A protein surface that mixes charged side chains, hydrophobic patches and exposed backbone poses a chemical problem: a binder must cover the greasy parts while compensating each polar group for the water it displaces. Nuclear transport factor 2 from Leptospira vanthielii presented such a site, built from strands and loops, to an antibody Fv. All structures and binding effects described here were computed, and none was measured.

Target sequence: MKIPKIAETLIQASNERDVEMYLSCFTQNAIYADIGEKETVVGKKAIEKNFREMKYEVHTEPTHIEETSDKITMKVKATGNFKGSPLHFEYQIKLQSGLIQDLKIDLI

Starting antibody: VH: QVQLVQSGAEVRKPGASVKVSCKASGDTSGSIAVSWVRQAPGQGLEWMGSINLIFDKTAYAQKFQGRVTITADESTSTAYMELSSLRSEDTAIYYCARDTPGTYSFVSWGKGTLVTVSS VL: DIQMTQSPSTLSASIGDRVTITCRASEGVLDLLAWYQQKPGKAPKLLIYKASNLQSGAPSRFSGSGSGTDFTLTISSLQPDDFATYYCQQDASPPLTFGGGTKLEIK

A model of the two together, with the target as the first chain:
């Protein structure tokens, strides 16, 4: 399965809990929306806070990807110590200048 | 399809507390959160708070912070909303609602529970 | 808190009319916006989710559009069953605020 570099970096940073690598994926004013949690945050500072406050051990693995010129739709399997593991999510990524401008996460 | 059955009408005096229940029946698989919405007589809808059933995380509107507690018992498929320090302006119909993955909007609603606060 | 400004507050229309109701969010909510219909004495019923998706069982004469801050609910040809109050709601961030409502009345 071919994974765009930006999506691969996002997954790797998330699995390794590498905050600097994770934030490097986003534009300065990026919007992160976890639709199921009703949590929408704007900007790298808020995204960093959200990332650091993760309380679960989570491993995320891409299972399907569709790509257009400025959008990536990526299905992932998330395994960890949370209730209902594994869960499946759909990442809806909108790019601006090669970086993530919008990330929406849907539970599927 | 999910059906939500709420507890019956309540009458309370100012300063008291009330606890309203919301029991789900049918296929509750995939429900992410239970929310509580109230509607005072002749007024619009007001979101009070929610509990995320996957991550056991609550959120409350600032107006109700400190007075509202939302809980859920997964073993009985029942959510609860408790509102304390009641005032006459808390007289309203209280609805529970549940979402589903994909929509995340309130696809299922209880019929409402009238809570009347009178001296 | 994200404020939802809905207009008009009251709308009079005739059967067969095309009806448009608007909703503006004080901050961007992407497409995370729902529309509900409520009749007197009844719980609200979901019509539109994610700004433009018709809920299963809702009549096809209802449609939604918009993203970011500006959203529209349209009824293409008004029917007797459509006289009700309509609410928008943002689903992006708590508090999950509703608009003030639009009461749609028969002319």
């Amino acid at each position: 399965m071919k994974i765009p570099k930006i999506a691969e970096t996002l997954i790797q940073a998330s699995n390794e809990r590498d905050v600097e690598m994770y934030l490097s994926c986003f534009t300065q004013n990026a919007i992160y929306a976890d639709i199921g949690e009703k949590e929408t945050v704007v900007g790298k500072k808020a995204i960093e806070k959200n990332f650091r406050e993760m309380k679960y051990e989570v491993h995320t693995e891409p299972t399907h990807i569709e790509e257009t010129s400025d959008k990536i739709t990526m299905k992932v399997k998330a395994t960890g110590n949370f209730k209902g593991s594994p869960l499946h999510f759909e990442y809806q990524i909108k790019l601006q200048s090669g970086l993530i401008q919008d990330l929406k996460i849907d539970l599927i | 399809q999910v059906q939500l059955v709420q507890s019956g009408a309540e009458v309370r005096k100012p300063g008291a507390s009330v606890k309203v229940s919301c029991k789900a029946s049918g296929d509750t698989s995939g429900s992410i959160a239970v929310s509580w919405v109230r509607q005072a007589p002749g007024q619009g809808l007001e979101w009070m708070g929610s509990i995320n059933l996957i991550f056991d995380k609550t959120a409350y509107a600032q107006k109700f912070q400190g007075r509202v507690t939302i809980t859920a018992d997964e073993s009985t498929s029942t959510a609860y909303m408790e509102l304390s320090s009641l005032r006459s302006e808390d007289t309203a119909i209280y609805y529970c609602a549940r979402d589903t993955p994909g929509t995340y909007s309130f696809v299922s609603w209880g019929k409402g529970t009238l809570v009347t606060v009178s001296s | 808190d994200i404020q939802m400004t809905q207009s008009p507050s009251t709308l009079s229309a005739s059967i067969g009319d095309r009806v448009t109701i608007t909703c503006r969010a004080s901050e961007g909510v992407l497409d995370l916006l729902a529309w509900y219909q409520q009749k007197p004495g009844k719980a609200p019923k979901l019509l539109i989710y994610k700004a433009s998706n018709l809920q299963s069982g809702a009549p096809s004469r209802f449609s939604g559009s918009g993203s970011g801050t500006d959203f529209t609910l349209t009824i293409s040809s008004l029917q007797p069953d459509d006289f009700a109050t309509y609410y928008c709601q943002q689903d992006a961030s708590p508090p999950l605020t509703f608009g003030g409502g639009t009461k749609l009345e028969i002319k």

Residues are numbered sequentially along each chain, not by an antibody convention. The starting antibody served as the current lead until a variant displaced it.

## Trial 1: light-chain D91W

Light-chain D91, in CDR-L3, only grazed target K38. Swapping it for tryptophan was predicted to destabilize the complex severely. No reliable binding pose emerged, perhaps because the bulky indole could not fit where a short carboxylate had sat.

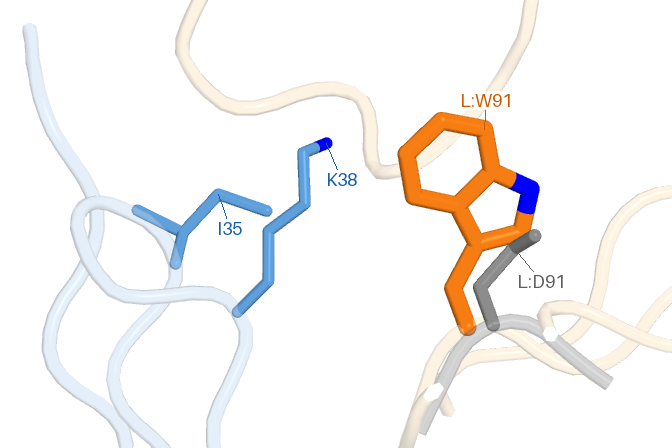
Light-chain D91W near target I35 and K38, with the old side chain gray, the new one orange and target residues blue. In every panel, a dashed line is a polar contact in that particular model; the text counts only contacts that most of the models share.

## Trial 2: heavy-chain K57Y

Tyrosine replaced heavy-chain K57, a CDR-H2 residue that formed a salt bridge with target E37. The variant came out behind in the prediction. It could not be placed confidently on the target, suggesting that the charge pair mattered in the starting antibody.

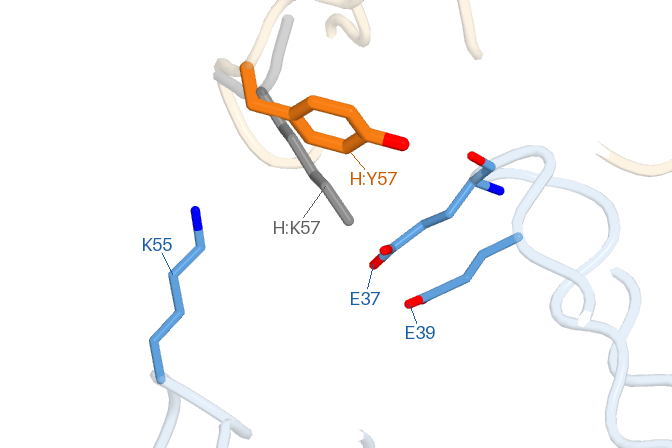
Heavy-chain K57Y with target E37, E39 and K55.

## Trial 3: heavy-chain Y104R

Heavy-chain Y104, in CDR-H3, lay against target I35, G36 and D106. Its hydroxyl hydrogen-bonded to target D106 and the L107 backbone, and its own backbone to target K38. With arginine here, the antibody was predicted to bind much more tightly and became the current lead.

Arginine kept the bonds to target K38 and L107 and the packing against I35 and D106, while forming a salt bridge with D106. Giving that carboxylate a charged partner probably outweighed the lost packing, including that of heavy-chain I32 on target L107.

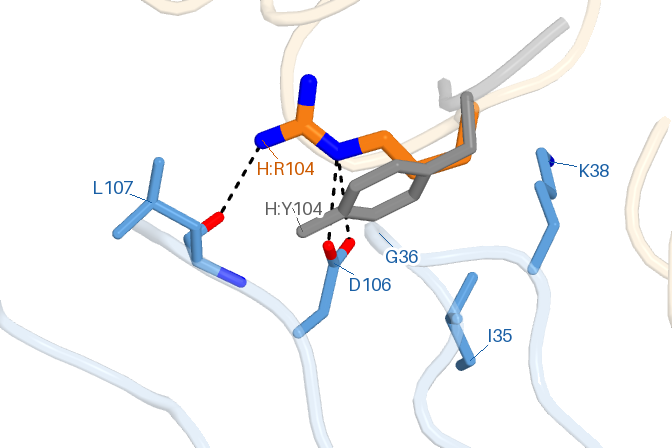
Heavy-chain Y104R among target I35, G36, K38, D106 and L107.

## Trial 4: heavy-chain I32S

In the current lead, heavy-chain I32 of CDR-H1 rested on target G36. A swap to serine was predicted to weaken binding. Serine made no lasting contact with the target, and a salt bridge gained between heavy-chain K57 and target E39 apparently did not make up for the missing nonpolar surface.

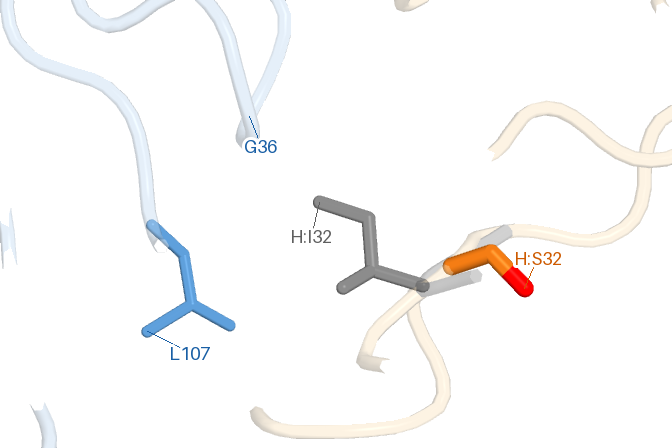
Heavy-chain I32S beside target G36 and L107.

## Trial 5: light-chain L32H

Light-chain L32, in CDR-L1, made a hydrophobic contact with target I35. Histidine in its place came out far behind in the prediction. No dependable pose was found; a flat, polar imidazole was probably a poor substitute for leucine against an aliphatic partner.

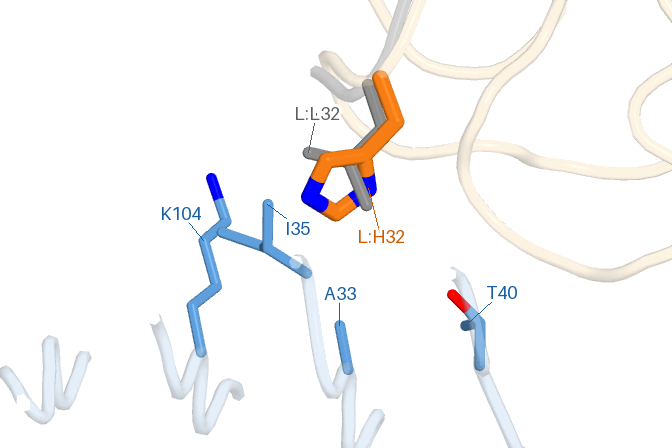
Light-chain L32H with target A33, I35, T40 and K104.

## Trial 6: light-chain S93P

Proline replaced light-chain S93, which brushed target K38 and T40 from CDR-L3. The swap was predicted to destabilize the complex. Proline did pack against target T40, so the cost may have come from losing serine's hydrogen-bonding groups or from constraining the loop.

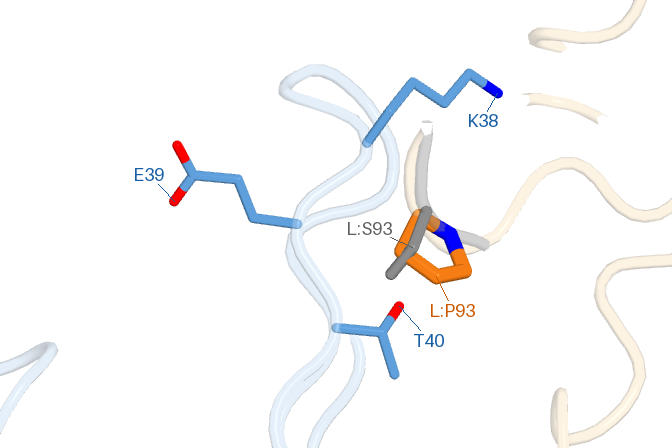
Light-chain S93P alongside target K38, E39 and T40.

## Trial 7: heavy-chain K57Y

With heavy-chain Y104R in place, heavy-chain K57 made only glancing contact with target E37. Swapped to tyrosine on this background, it gave a design predicted to bind more tightly, and heavy-chain K57Y/Y104R became the current lead.

The tyrosine hydrogen-bonded to both the side chain and backbone of target E37. Heavy-chain I32 and I54 gained packing on target L107, as did heavy-chain F55 on target L87. Only the CDR-H3 arginine distinguished this trial from trial 2. It may have shifted the fit so that the lysine, no longer in a salt bridge, became expendable.

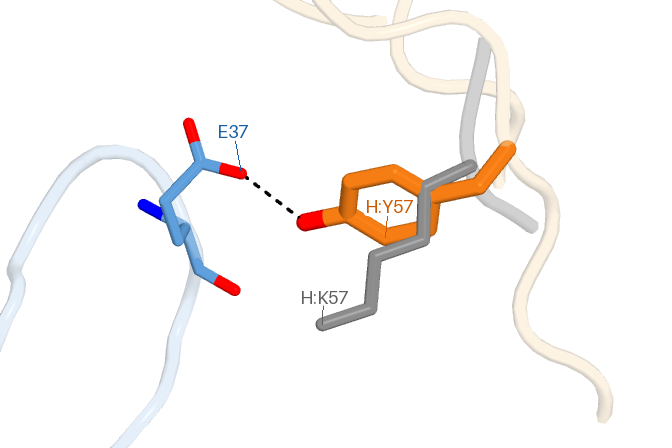
Heavy-chain K57Y next to target E37.

## Trial 8: light-chain L32P

Light-chain L32, still seated against target I35, was changed to proline. Predicted binding was much weaker, and the variant had no convincing pose. Proline probably lacked the reach of leucine and may also have distorted CDR-L1.

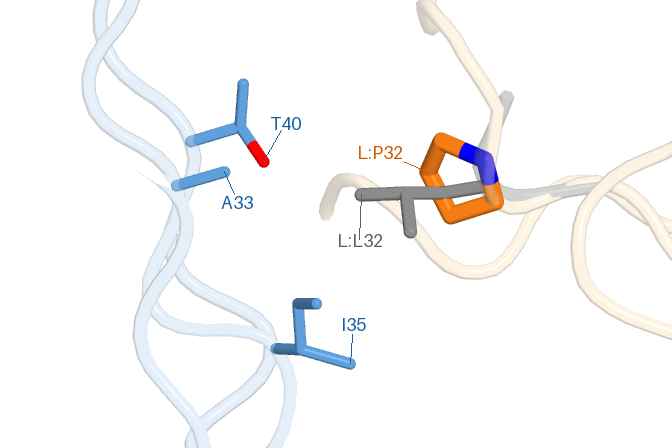
Light-chain L32P laid onto the earlier design's pose, with target A33, I35 and T40.

## Trial 9: light-chain L32V

Valine, a shorter aliphatic residue, took the place of light-chain L32 against target I35. This swap was predicted to destabilize the complex greatly.

Valine still touched target I35, heavy-chain R104 gained packing on target G36, and light-chain D91 gained a backbone hydrogen bond and a salt bridge to target K38. These contacts did not explain the loss, although the histidine, proline and valine results together suggested a need for leucine's particular length and shape.

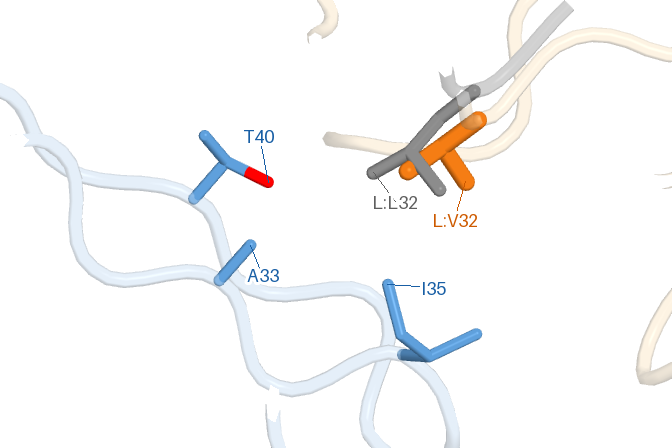
Light-chain L32V near target A33, I35 and T40.

## Trial 10: light-chain L96Y

Light-chain L96 of CDR-L3, which leaned on target K38, was swapped for tyrosine. The prediction put the variant far behind the current lead.

Tyrosine kept that packing and hydrogen-bonded to the backbone of target E37 and K38, while light-chain D91 and A92 gained polar contacts. However, heavy-chain Y57 lost its bond to the target E37 backbone, heavy-chain F55 left target F82, and light-chain P94 left target K38. The larger ring seemed to make its bonds at its neighbours' expense.

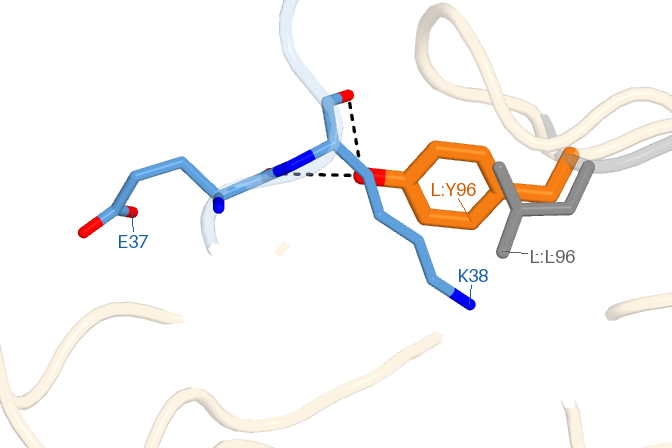
Light-chain L96Y with target E37 and K38.

## Trial 11: heavy-chain F55Y

Heavy-chain F55, in CDR-H2, nestled among target E37, Y56, F82 and L87. With tyrosine there, the antibody was predicted to bind more weakly. The ring held on to target E37 and Y56 but lost F82 and L87, probably because the added hydroxyl was costly to bury against those hydrophobic side chains.

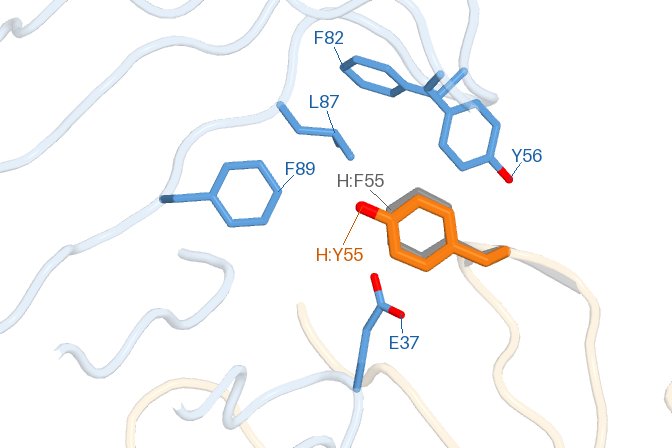
Heavy-chain F55Y among target E37, Y56, F82, L87 and F89.

## Trial 12: light-chain A92I

Isoleucine replaced light-chain A92, a CDR-L3 residue whose backbone hydrogen-bonded to target T40. A large destabilization of the complex was predicted.

The bond survived, isoleucine added packing on target T40, and the light-chain D91 backbone bonded to target K38, but heavy-chain F55 lost target F82. Extra bulk may have nudged the antibody out of position, though the contacts hardly accounted for so large a penalty.

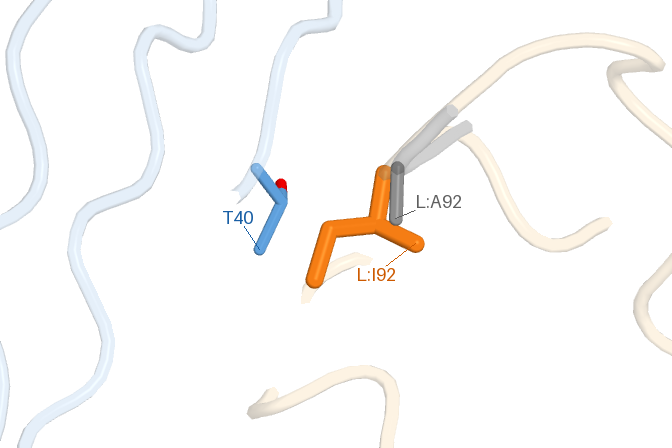
Light-chain A92I beside target T40.

## Trial 13: light-chain S93E

Light-chain S93, lightly touching target K38 and T40, was changed to glutamate. The design came out far behind in the prediction. Glutamate only skimmed the same residues and formed no salt bridge, while light-chain D91 gained a backbone hydrogen bond to target K38. The contacts left the result unexplained; an unpaired charge at the interface was one possible cost.

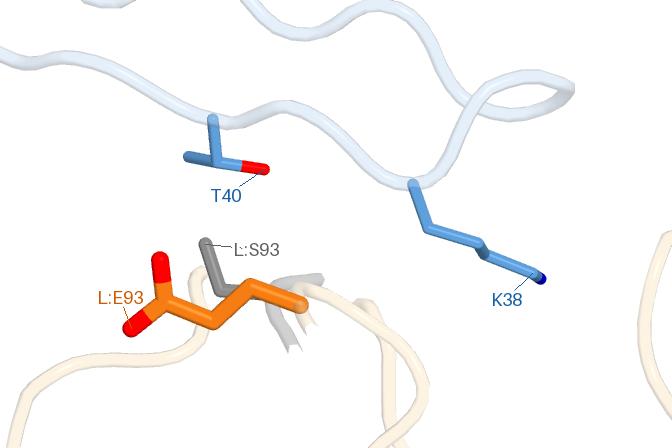
Light-chain S93E near target K38 and T40.

## Trial 14: light-chain D31G

Light-chain D31, in CDR-L1, formed a salt bridge with target K104. The glycine variant was predicted to bind far more weakly.

Glycine had no persistent target contact, and the heavy chain also lost the N52 hydrogen bond to target E37, the F55 packing on target L87 and the D56 salt bridge to target K83. The light-chain charge pair may therefore have helped orient the whole Fv, although glycine could also have loosened the loop.

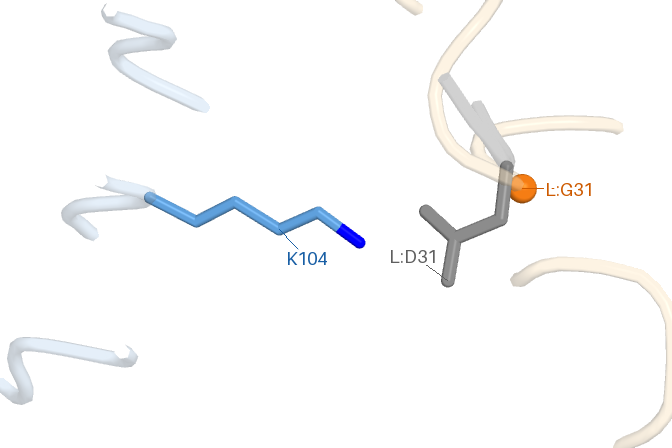
Light-chain D31G with target K104.

## Trial 15: heavy-chain I32P

Proline was substituted for heavy-chain I32, which now lay against both target G36 and L107. The swap was predicted to destabilize the complex strongly.

Proline retained only the contact with target L107. Heavy-chain I54 lost that same residue, and heavy-chain Y57 lost its bond to the target E37 backbone. Gains elsewhere, including a salt bridge from heavy-chain D99 to target K38, apparently could not compensate. Like serine, proline probably failed to fill the space isoleucine had occupied.

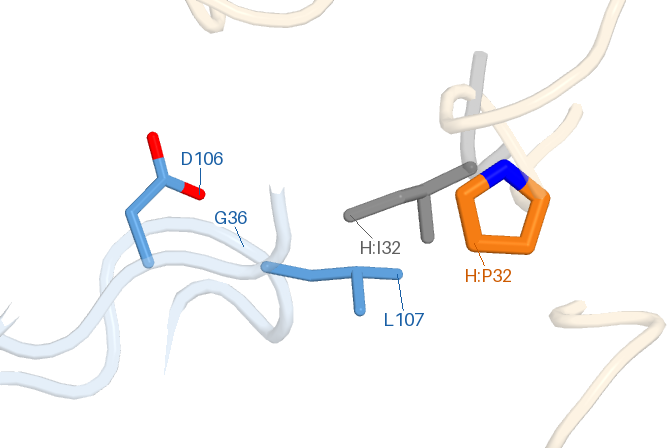
Heavy-chain I32P near target G36, D106 and L107.

## Trial 16: light-chain L96P

Light-chain L96, in contact with target K38, was swapped for proline. The variant fell far behind in the prediction, with no trustworthy pose. Proline may have withdrawn support from the lysine's aliphatic stem or bent CDR-L3 out of shape.

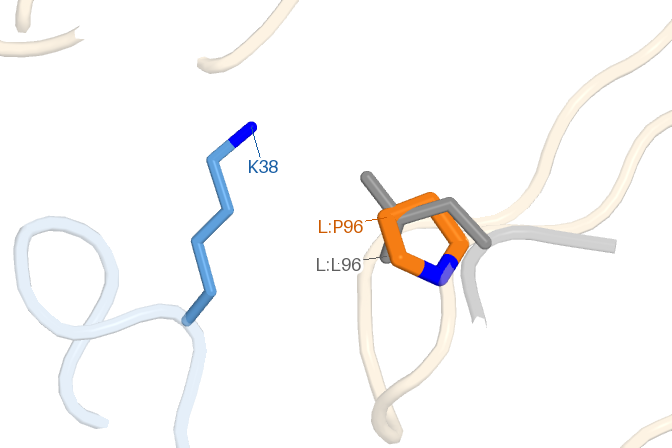
Light-chain L96P beside target K38.

## Trial 17: light-chain P94T

Threonine replaced light-chain P94, another CDR-L3 residue packed against target K38. This swap was predicted to stabilize the complex and was carried into the current lead.

Threonine preserved the packing and added a backbone-to-backbone hydrogen bond with target K38, plausibly through the amide hydrogen that proline lacks. Backbone bonds also appeared from light-chain D91 and A92 to target K38 and T40, respectively, and from heavy-chain L53 to target K83. Closer pairing with the target strand probably outweighed the loss of the bond between heavy-chain Y57 and the target E37 backbone.

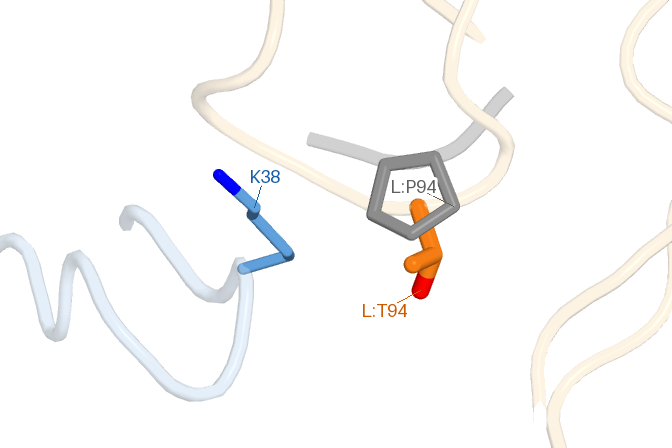
Light-chain P94T with target K38.

## What the target favored

The best design combined heavy-chain K57Y/Y104R with light-chain P94T. It was predicted to bind much more tightly than the starting antibody, and its interface was modelled with confidence.

Final antibody: VH: QVQLVQSGAEVRKPGASVKVSCKASGDTSGSIAVSWVRQAPGQGLEWMGSINLIFDYTAYAQKFQGRVTITADESTSTAYMELSSLRSEDTAIYYCARDTPGTRSFVSWGKGTLVTVSS VL: DIQMTQSPSTLSASIGDRVTITCRASEGVLDLLAWYQQKPGKAPKLLIYKASNLQSGAPSRFSGSGSGTDFTLTISSLQPDDFATYYCQQDASTPLTFGGGTKLEIK

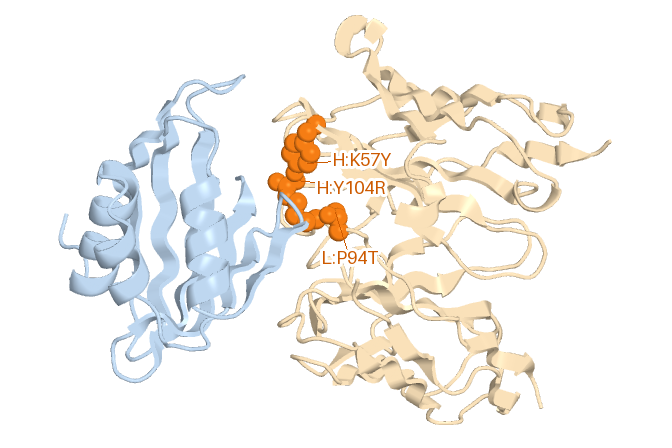
The final complex, with the target pale blue, the antibody pale orange and side chains that differ from the start as orange spheres.

The predictions favored charges with a definite partner: arginine at heavy-chain 104 for target D106, and aspartate at light-chain 31 for target K104. Heavy-chain D56 and framework E74 also paired with target K83, but neither was varied. Target E37 was better served by tyrosine than by lysine at heavy-chain 57, though only once the arginine was present.

At the nonpolar contacts, the predictions favored particular shapes: leucine at light-chain 32 against target I35, leucine at light-chain 96 along target K38, isoleucine at heavy-chain 32 over target G36 and L107, and phenylalanine at heavy-chain 55 beside target F82 and L87. Along the target strand from K38 to T40, they favored backbone hydrogen bonding by compact residues, namely light-chain A92, S93 and T94.

The swaps to avoid, by the same predictions, were new prolines in the contact loops, polar groups at the hydrophobic contacts, a shorter side chain at light-chain 32, and larger side chains at light-chain 91, 92, 93 or 96. Several such variants gained contacts and still came out behind, so a new bond had to be weighed against the fit of the whole interface.